Minibinder design against a Hymenobacter DjlA N-terminal domain-containing protein

The target was a co-chaperone DjlA N-terminal domain-containing protein from Hymenobacter, possibly a single domain of it.

Target sequence: MLHSLDSVACRSDGYVTEAVDEAAATIWHQQFTLLLKYLQQHPESCLRERVVWGTSAHMSTADNRAQALATFRATALDSARRAGLSSTEMVFLQKILGEVNPARLD

Starting minibinder, 83 residues: NDNELIQVIYTLLRAALSILRSMKRSRRRRRYGGSGGSRSLILLILKFAEELAEYLYERGSISEEQYQEIKDAIHEIKEELAQ

Here is the predicted structure of the unmutated complex.
Amino acid sequence: MLHSLDSVACRSDGYVTEAVDEAAATIWHQQFTLLLKYLQQHPESCLRERVVWGTSAHMSTADNRAQALATFRATALDSARRAGLSSTEMVFLQKILGEVNPARLD
Amino acid sequence: NDNELIQVIYTLLRAALSILRSMKRSRRRRRYGGSGGSRSLILLILKFAEELAEYLYERGSISEEQYQEIKDAIHEIKEELAQ
């Protein structure tokens, strides 16, 4: 599943990239542990950028972007703690969360 | 919850159709054949959409009827691609 989406992401442009961004952000919320572990095991993956852009775009329309970002980060860290992720996995997660920015599209 | 993943499937199918229709417009405007890269991208999108639909079906998030509808839509796109 994720391998196929990654192949699409690496070859996408324009409208297809937008669809991949939506998919990546949705999978981040619905299958968080699966996606995070995939990204850690595949440092060359095109999906990391799609997650960053997709989740940033979702927050860009929020009434309070700073609060939306804080909630997004807290939710991700809470999910990671409940899943029992290792210290190495948590460091990797923090790096991704640092790249997410609702102002990316400004 | 899984409703969002169902919407991802349909968004990707619409994206595949968009590429296909653009590819056919280019082929008609140019006398010679179209792009092989666009064909392989369409097939990758369809592969992911089918895998996601199967995943949702196996966990009980979509009915057999919905699963069959998605597979039929994928089949129709593949048929149009073969023309």

All structures and binding effects described here were computed, and none was measured.

The first mutant was V8F/R59N. Binder V8, in helix 1, rested against target A23 and T26, while R59, in helix 2, only grazed target Q31. Against the starting design, the mutant ranked far lower for predicted binding, and it could not be placed reliably on the target. Phenylalanine may have been too bulky for position 8, but the two substitutions were not separated.

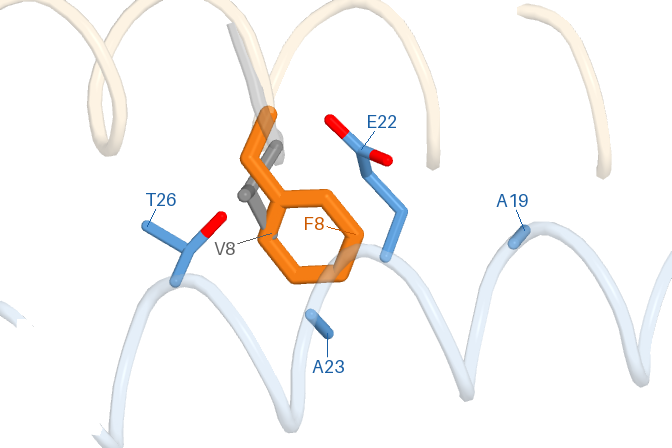
V8F near target A19, E22, A23 and T26, with the old side chain gray, the new one orange and target residues blue. Here and below, any dashes link polar atoms that lie close in one sampled model; the description keeps to bonds found in a majority of the models.

L41Q/L44K changed two helix 2 leucines: L41 touched target V8, and L44 lay against target S7 and R11. With both substitutions, the binder was predicted to bind far more loosely, and no dependable complex emerged. Lost nonpolar contact, or a lysine beside the target's positive R11, could have been responsible.

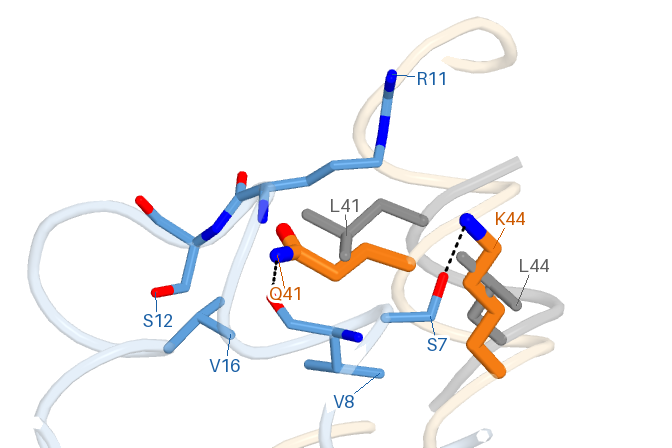
L41Q and L44K with target S7, V8, R11, S12 and V16.

V8L/I45L altered binder V8, which met target A23 and T26, and binder I45, which met the target's own V8. The pair was predicted to reduce affinity sharply relative to the start, and its binding arrangement was uncertain. Both substitutions kept nonpolar character, which suggested a problem of shape.

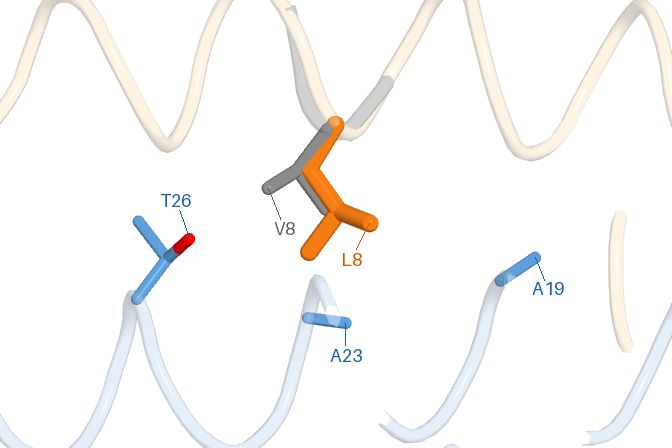
V8L laid onto the earlier design's pose, beside target A19, A23 and T26.

T11R/S18R put arginines in helix 1, where T11 had contacted target A19 and S18 target Y15. Modelled engagement improved greatly, and this became the best design so far. Binder R11 kept the A19 contact, lay along target E22 and formed salt bridges with target E18 and E22. R18 stayed against Y15, to which binder I19 gained contact and a backbone hydrogen bond. Pairing a positive side chain with the acidic patch was a plausible source of the gain, although this mutant alone could not assign credit.

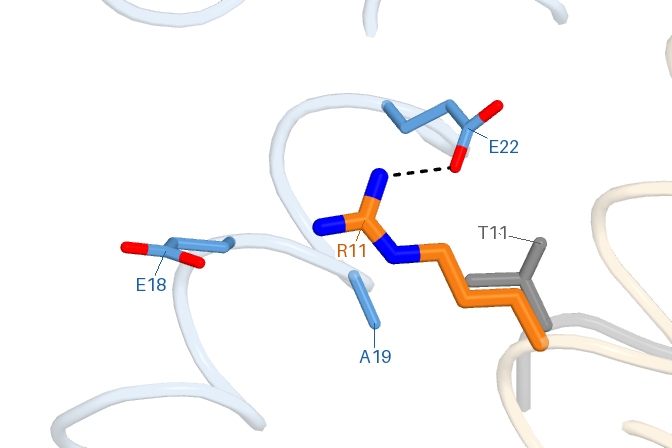
T11R with target E18, A19 and E22.

I19L replaced an isoleucine that touched target Y15 and V16 and made a backbone hydrogen bond to Y15. Benchmarked against the best design so far, it ranked higher for predicted binding and was carried forward. L19 kept the hydrogen bond but not the packing, and binder R11 lost its salt bridge to target E18. The contacts did not explain the gain.

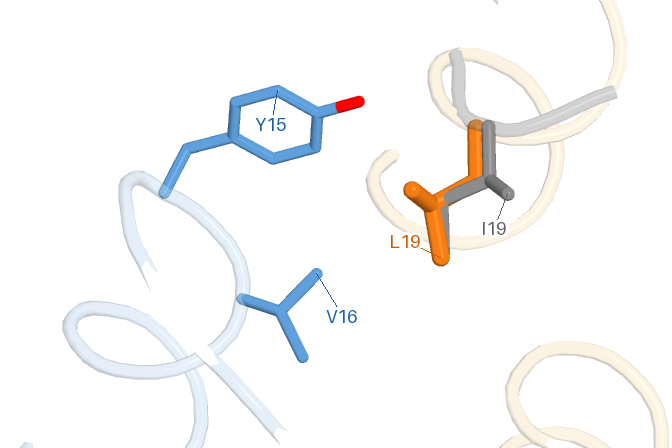
I19L beside target Y15 and V16.

D2L/R18S changed D2, which brushed target Q30, and reverted R18, which leaned on target Y15. The binder was expected to bind about as before, and the pair was not kept. L2 still only brushed Q30 and S18 still met Y15, while binder E51 lost its hydrogen bond to the backbone of target M1. R18 thus seemed dispensable, pointing to T11R as the likelier source of the arginine pair's gain.

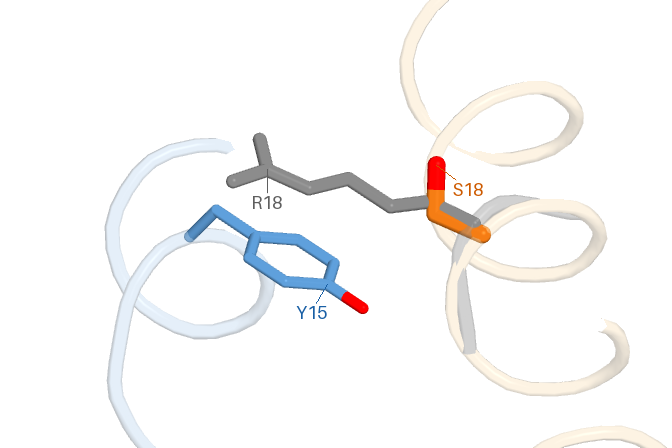
R18S beside target Y15.

V8L was then made alone, at the valine facing target A23 and T26. Compared with the best design so far, it was predicted to reduce affinity greatly. L8 held A23 but lost T26, and binder Y55 lost contact with target M1. In this background, the longer leucine apparently fitted the target helix less well than compact valine.

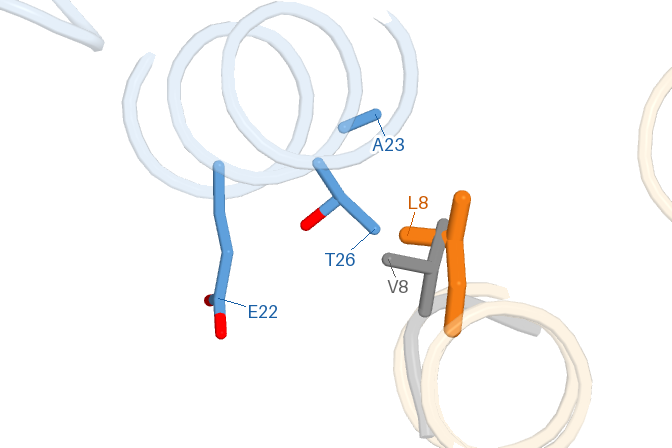
V8L with target E22, A23 and T26.

L12R/F48L changed L12, which sat against target A19, and F48, which covered target M1, S4 and L5 from helix 2. Computed engagement fell far below that of the best design so far, with no trustworthy placement of the binder. A charge on a nonpolar surface, the loss of a broad aromatic contact, or both may have been the cause.

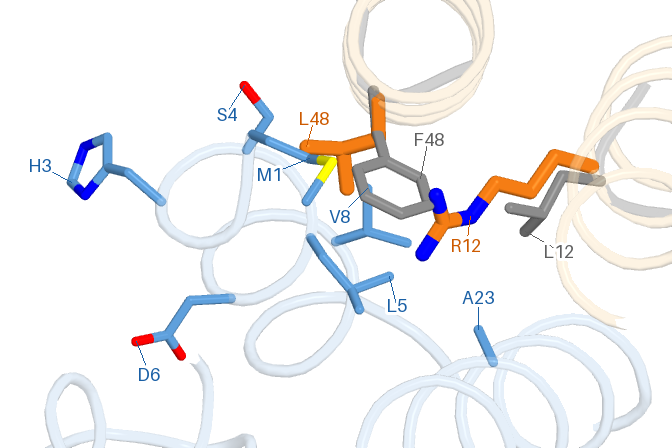
L12R and F48L laid onto the earlier design's pose, near target residues including M1, S4, L5 and A23.

L12V/E51F shortened the leucine facing target A19 and replaced E51, which touched target M1 and hydrogen bonded to its backbone and to target S4. The mutant ranked far below the best design so far for predicted binding. V12 scarcely reached A19, and F51 rested on S4 without either hydrogen bond. Binder L41 and I45 picked up target V16, but binder L5 lost target T26, and Y55 lost its packing against target M1 and Q31. The missing hydrogen bonds may have let the binder shift, though neither substitution was isolated.

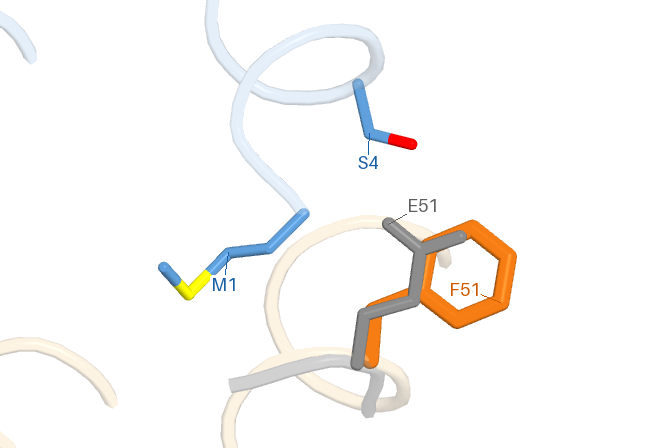
E51F with target M1 and S4.

L12A/Y55I cut back the same leucine over target A19 and replaced Y55, which contacted target M1 and Q31 and hydrogen bonded to Q31. The binder was predicted to hold the target much as before, and the pair was not adopted. A12 made no lasting contact, and I55 kept only M1. Binder F48 gained target I27, while L52 lost M1. Leucine 12 and the Q31 bond seemed to contribute little, unless the changes offset each other.

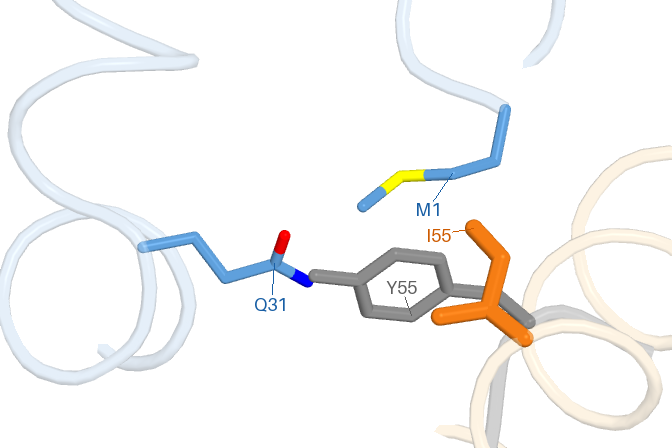
Y55I with target M1 and Q31.

L12F/A15V enlarged two helix 1 residues, L12 over target A19 and A15 over target Y15. The pair was predicted to enhance affinity and became the best design so far. F12 reached target L5, A19, V20 and A23, and V15 touched both Y15 and V16. Hydrogen bonds involving backbone were lost between binder L19 and target Y15 and between binder E51 and target M1. Fuller coverage of the nonpolar surface probably outweighed those losses, though the share of each substitution was unknown.

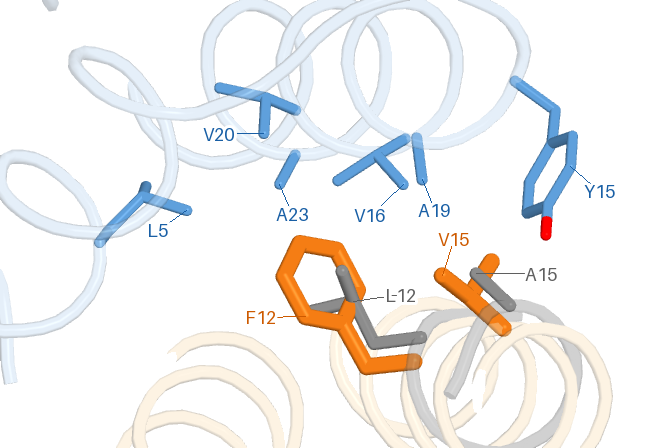
L12F and A15V with target L5, Y15, V16, A19, V20 and A23.

S38K changed a helix 2 serine that had no persistent contact with the target. Modelled engagement was comparable to that of the best design so far, and the substitution was left out. The lysine found no steady partner either, which likely accounted for the result.

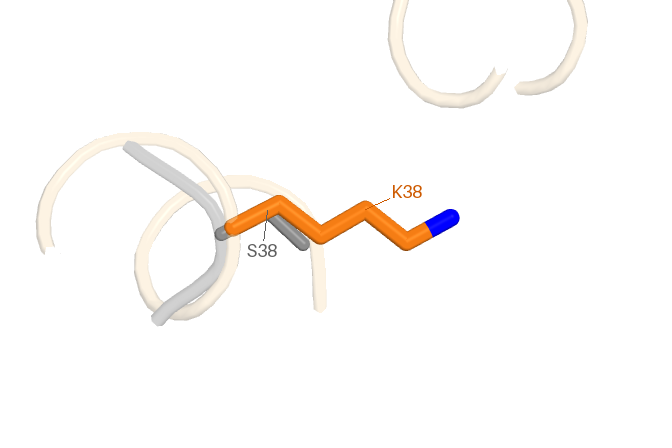
S38K, with no target residue near enough to be drawn.

E4A removed a helix 1 glutamate that hydrogen bonded to target Q30. It ranked about equally with the best design so far for predicted binding, and E4 stayed. A4 lost the bond and only skimmed target T26. Hydrogen bonds at an interface edge compete with water, which may be why this one mattered little.

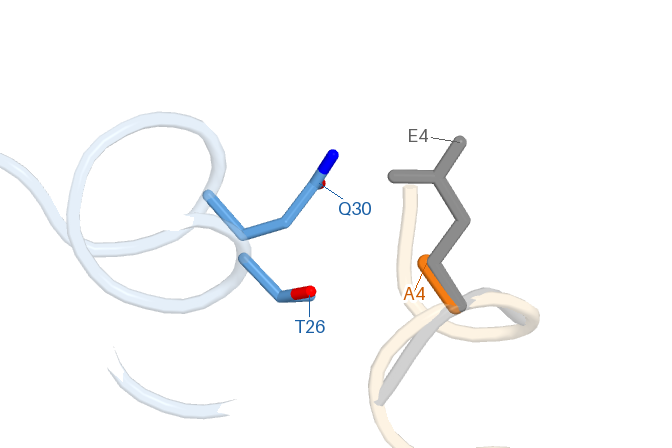
E4A with target T26 and Q30.

G37K/L41Q changed G37, which made a backbone hydrogen bond to target R11, and L41, which lay against target V8 and R11. The binder was expected to bind as before, and neither substitution was retained. K37 had no stable contact, whereas Q41 hydrogen bonded to the backbone of target R11, perhaps making up for what was lost. This cast suspicion on L44K in the earlier L41Q/L44K mutant, although the background had since changed.

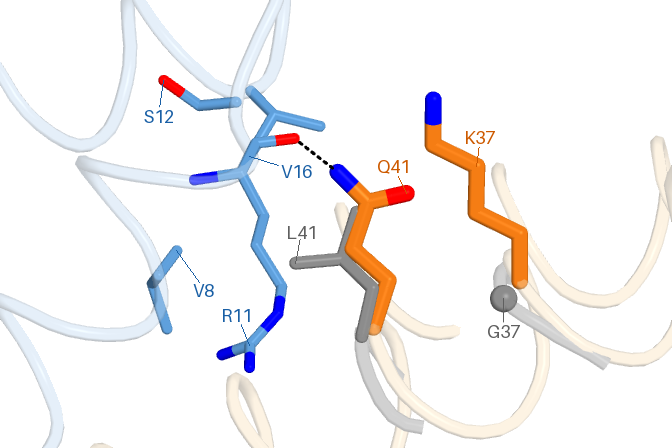
G37K and L41Q with target V8, R11, S12 and V16.

N1D/V8L changed the terminal N1, by then in only faint contact with target Q30, and again replaced the valine over target A23 and T26. The pair was predicted to preserve affinity, leaving the best design so far unchanged. L8 now touched target E22, A23 and T26, and D1 made a backbone hydrogen bond to Q30. Binder E51 regained its bond to the backbone of target M1, while binder L5 lost T26. Given the large predicted cost of V8L earlier, either F12 and V15 had altered how the helix sat or N1D may have compensated.

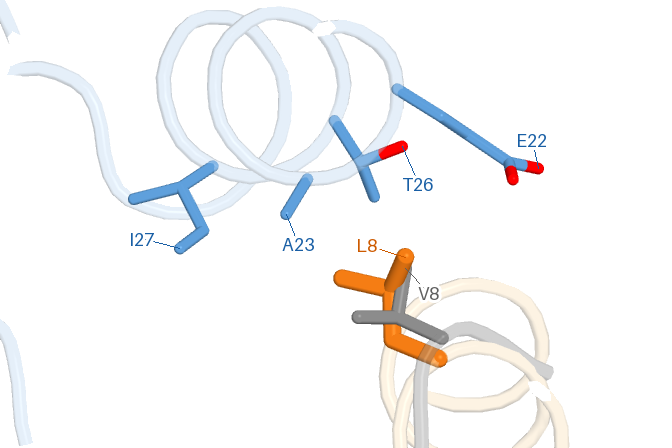
V8L with target E22, A23, T26 and I27.

V8I/I45M again changed the valine facing target A23 and T26, along with the isoleucine facing target V8. Computed engagement was on a level with the best design so far, and the pair was set aside. I8 added target E22 to the valine's contacts, and M45 spanned target V8 and V16. Binder L41 gained V16 but lost target R11. Both sites seemed to accept these nonpolar replacements without profiting from the extra contact.

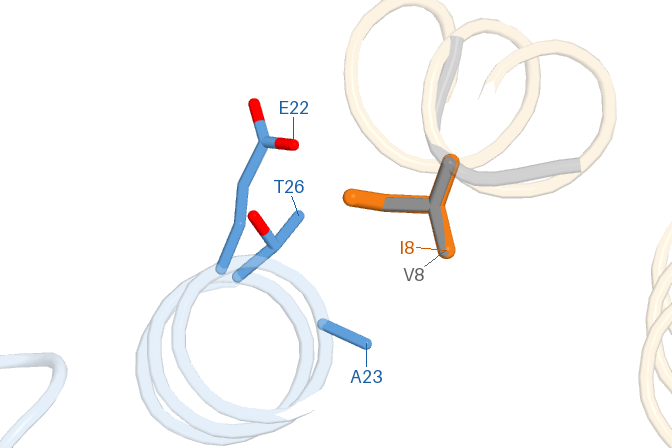
V8I with target E22, A23 and T26.

L41M/I45V changed L41, against target V8 and R11, and I45, against target V8. It ranked about the same as the best design so far for predicted binding and was not carried forward. M41 kept only target R11, and V45 still reached target V8. Binder V15 lost target V16, and G37 lost its backbone bond to target R11. This stretch of helix 2 appeared tolerant of modest changes in shape.

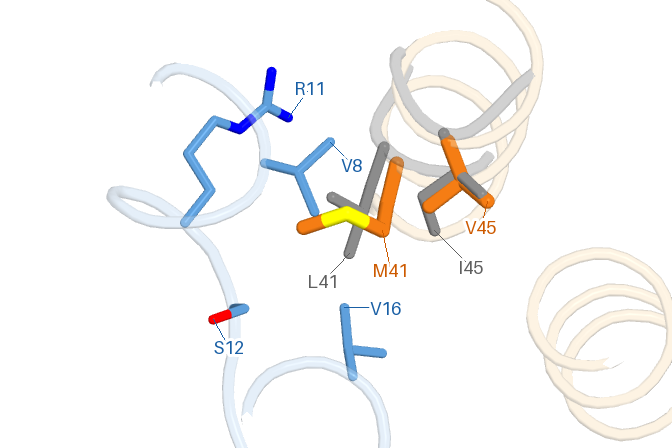
L41M and I45V with target V8, R11, S12 and V16.

F12K replaced the ring that lay across target L5, A19, V20 and A23. With this substitution the binder was predicted to bind far more loosely than the best design so far. K12 made only a hydrogen bond to the backbone of A19, while binder R11 lost A19 and V15 lost target V16. A flexible, charged side chain probably could not stand in for the ring on this nonpolar patch.

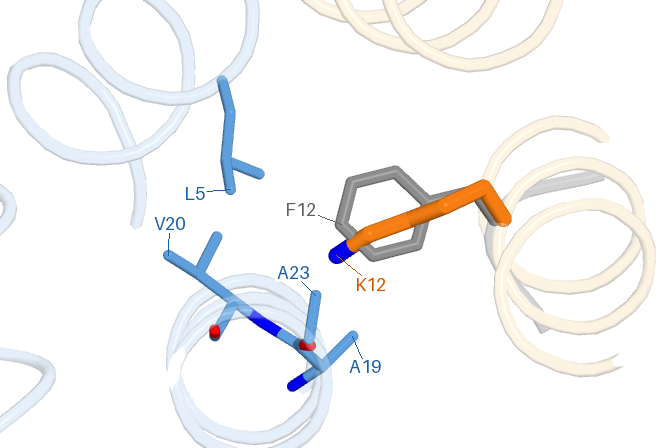
F12K with target L5, A19, V20 and A23.

The best design overall was T11R/L12F/A15V/S18R/I19L. It ranked far above the start for predicted binding, and its interface was modelled with confidence.

Final sequence: NDNELIQVIYRFLRVALRLLRSMKRSRRRRRYGGSGGSRSLILLILKFAEELAEYLYERGSISEEQYQEIKDAIHEIKEELAQ

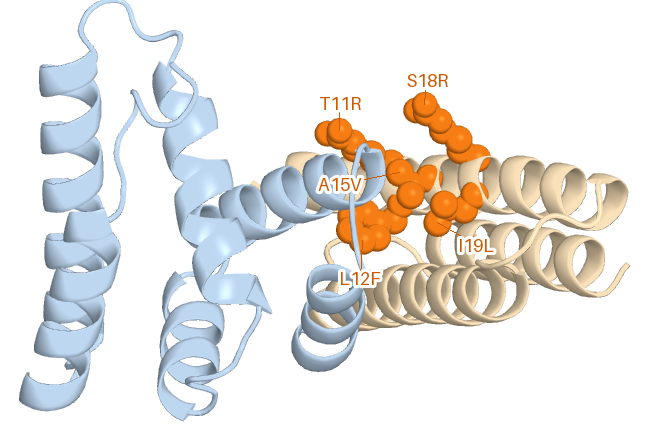
The final complex, with the target pale blue, the binder pale orange and side chains that differ from the start as orange spheres.

On helix 1, the predictions favored nonpolar coverage with a positive charge beside it: phenylalanine at 12 over target L5, A19, V20 and A23, valine at 15 and leucine at 19 against target Y15 and V16, and arginine at 11 paired with target E22. Valine was the safest choice at 8, facing target A23 and T26. Leucine and isoleucine were tolerated there in paired mutants once F12 and V15 were present, but brought no gain.

On helix 2, the favored design kept F48 over target M1, S4 and L5, E51 hydrogen bonded to target S4, and L44 against target S7 and R11. Mutants that replaced these lost much predicted binding, though each carried a second substitution. Binder S40, bonded to target R11, and L52, against target M1, were never varied. Binder positions 1, 2, 4, 18, 37, 38, 41, 45 and 55 each accepted some change without predicted benefit. The predictions argued most clearly against a positive charge at 12 and, less certainly, against an aromatic ring at 8 or 51, lysine at 44 and a smaller side chain at 48.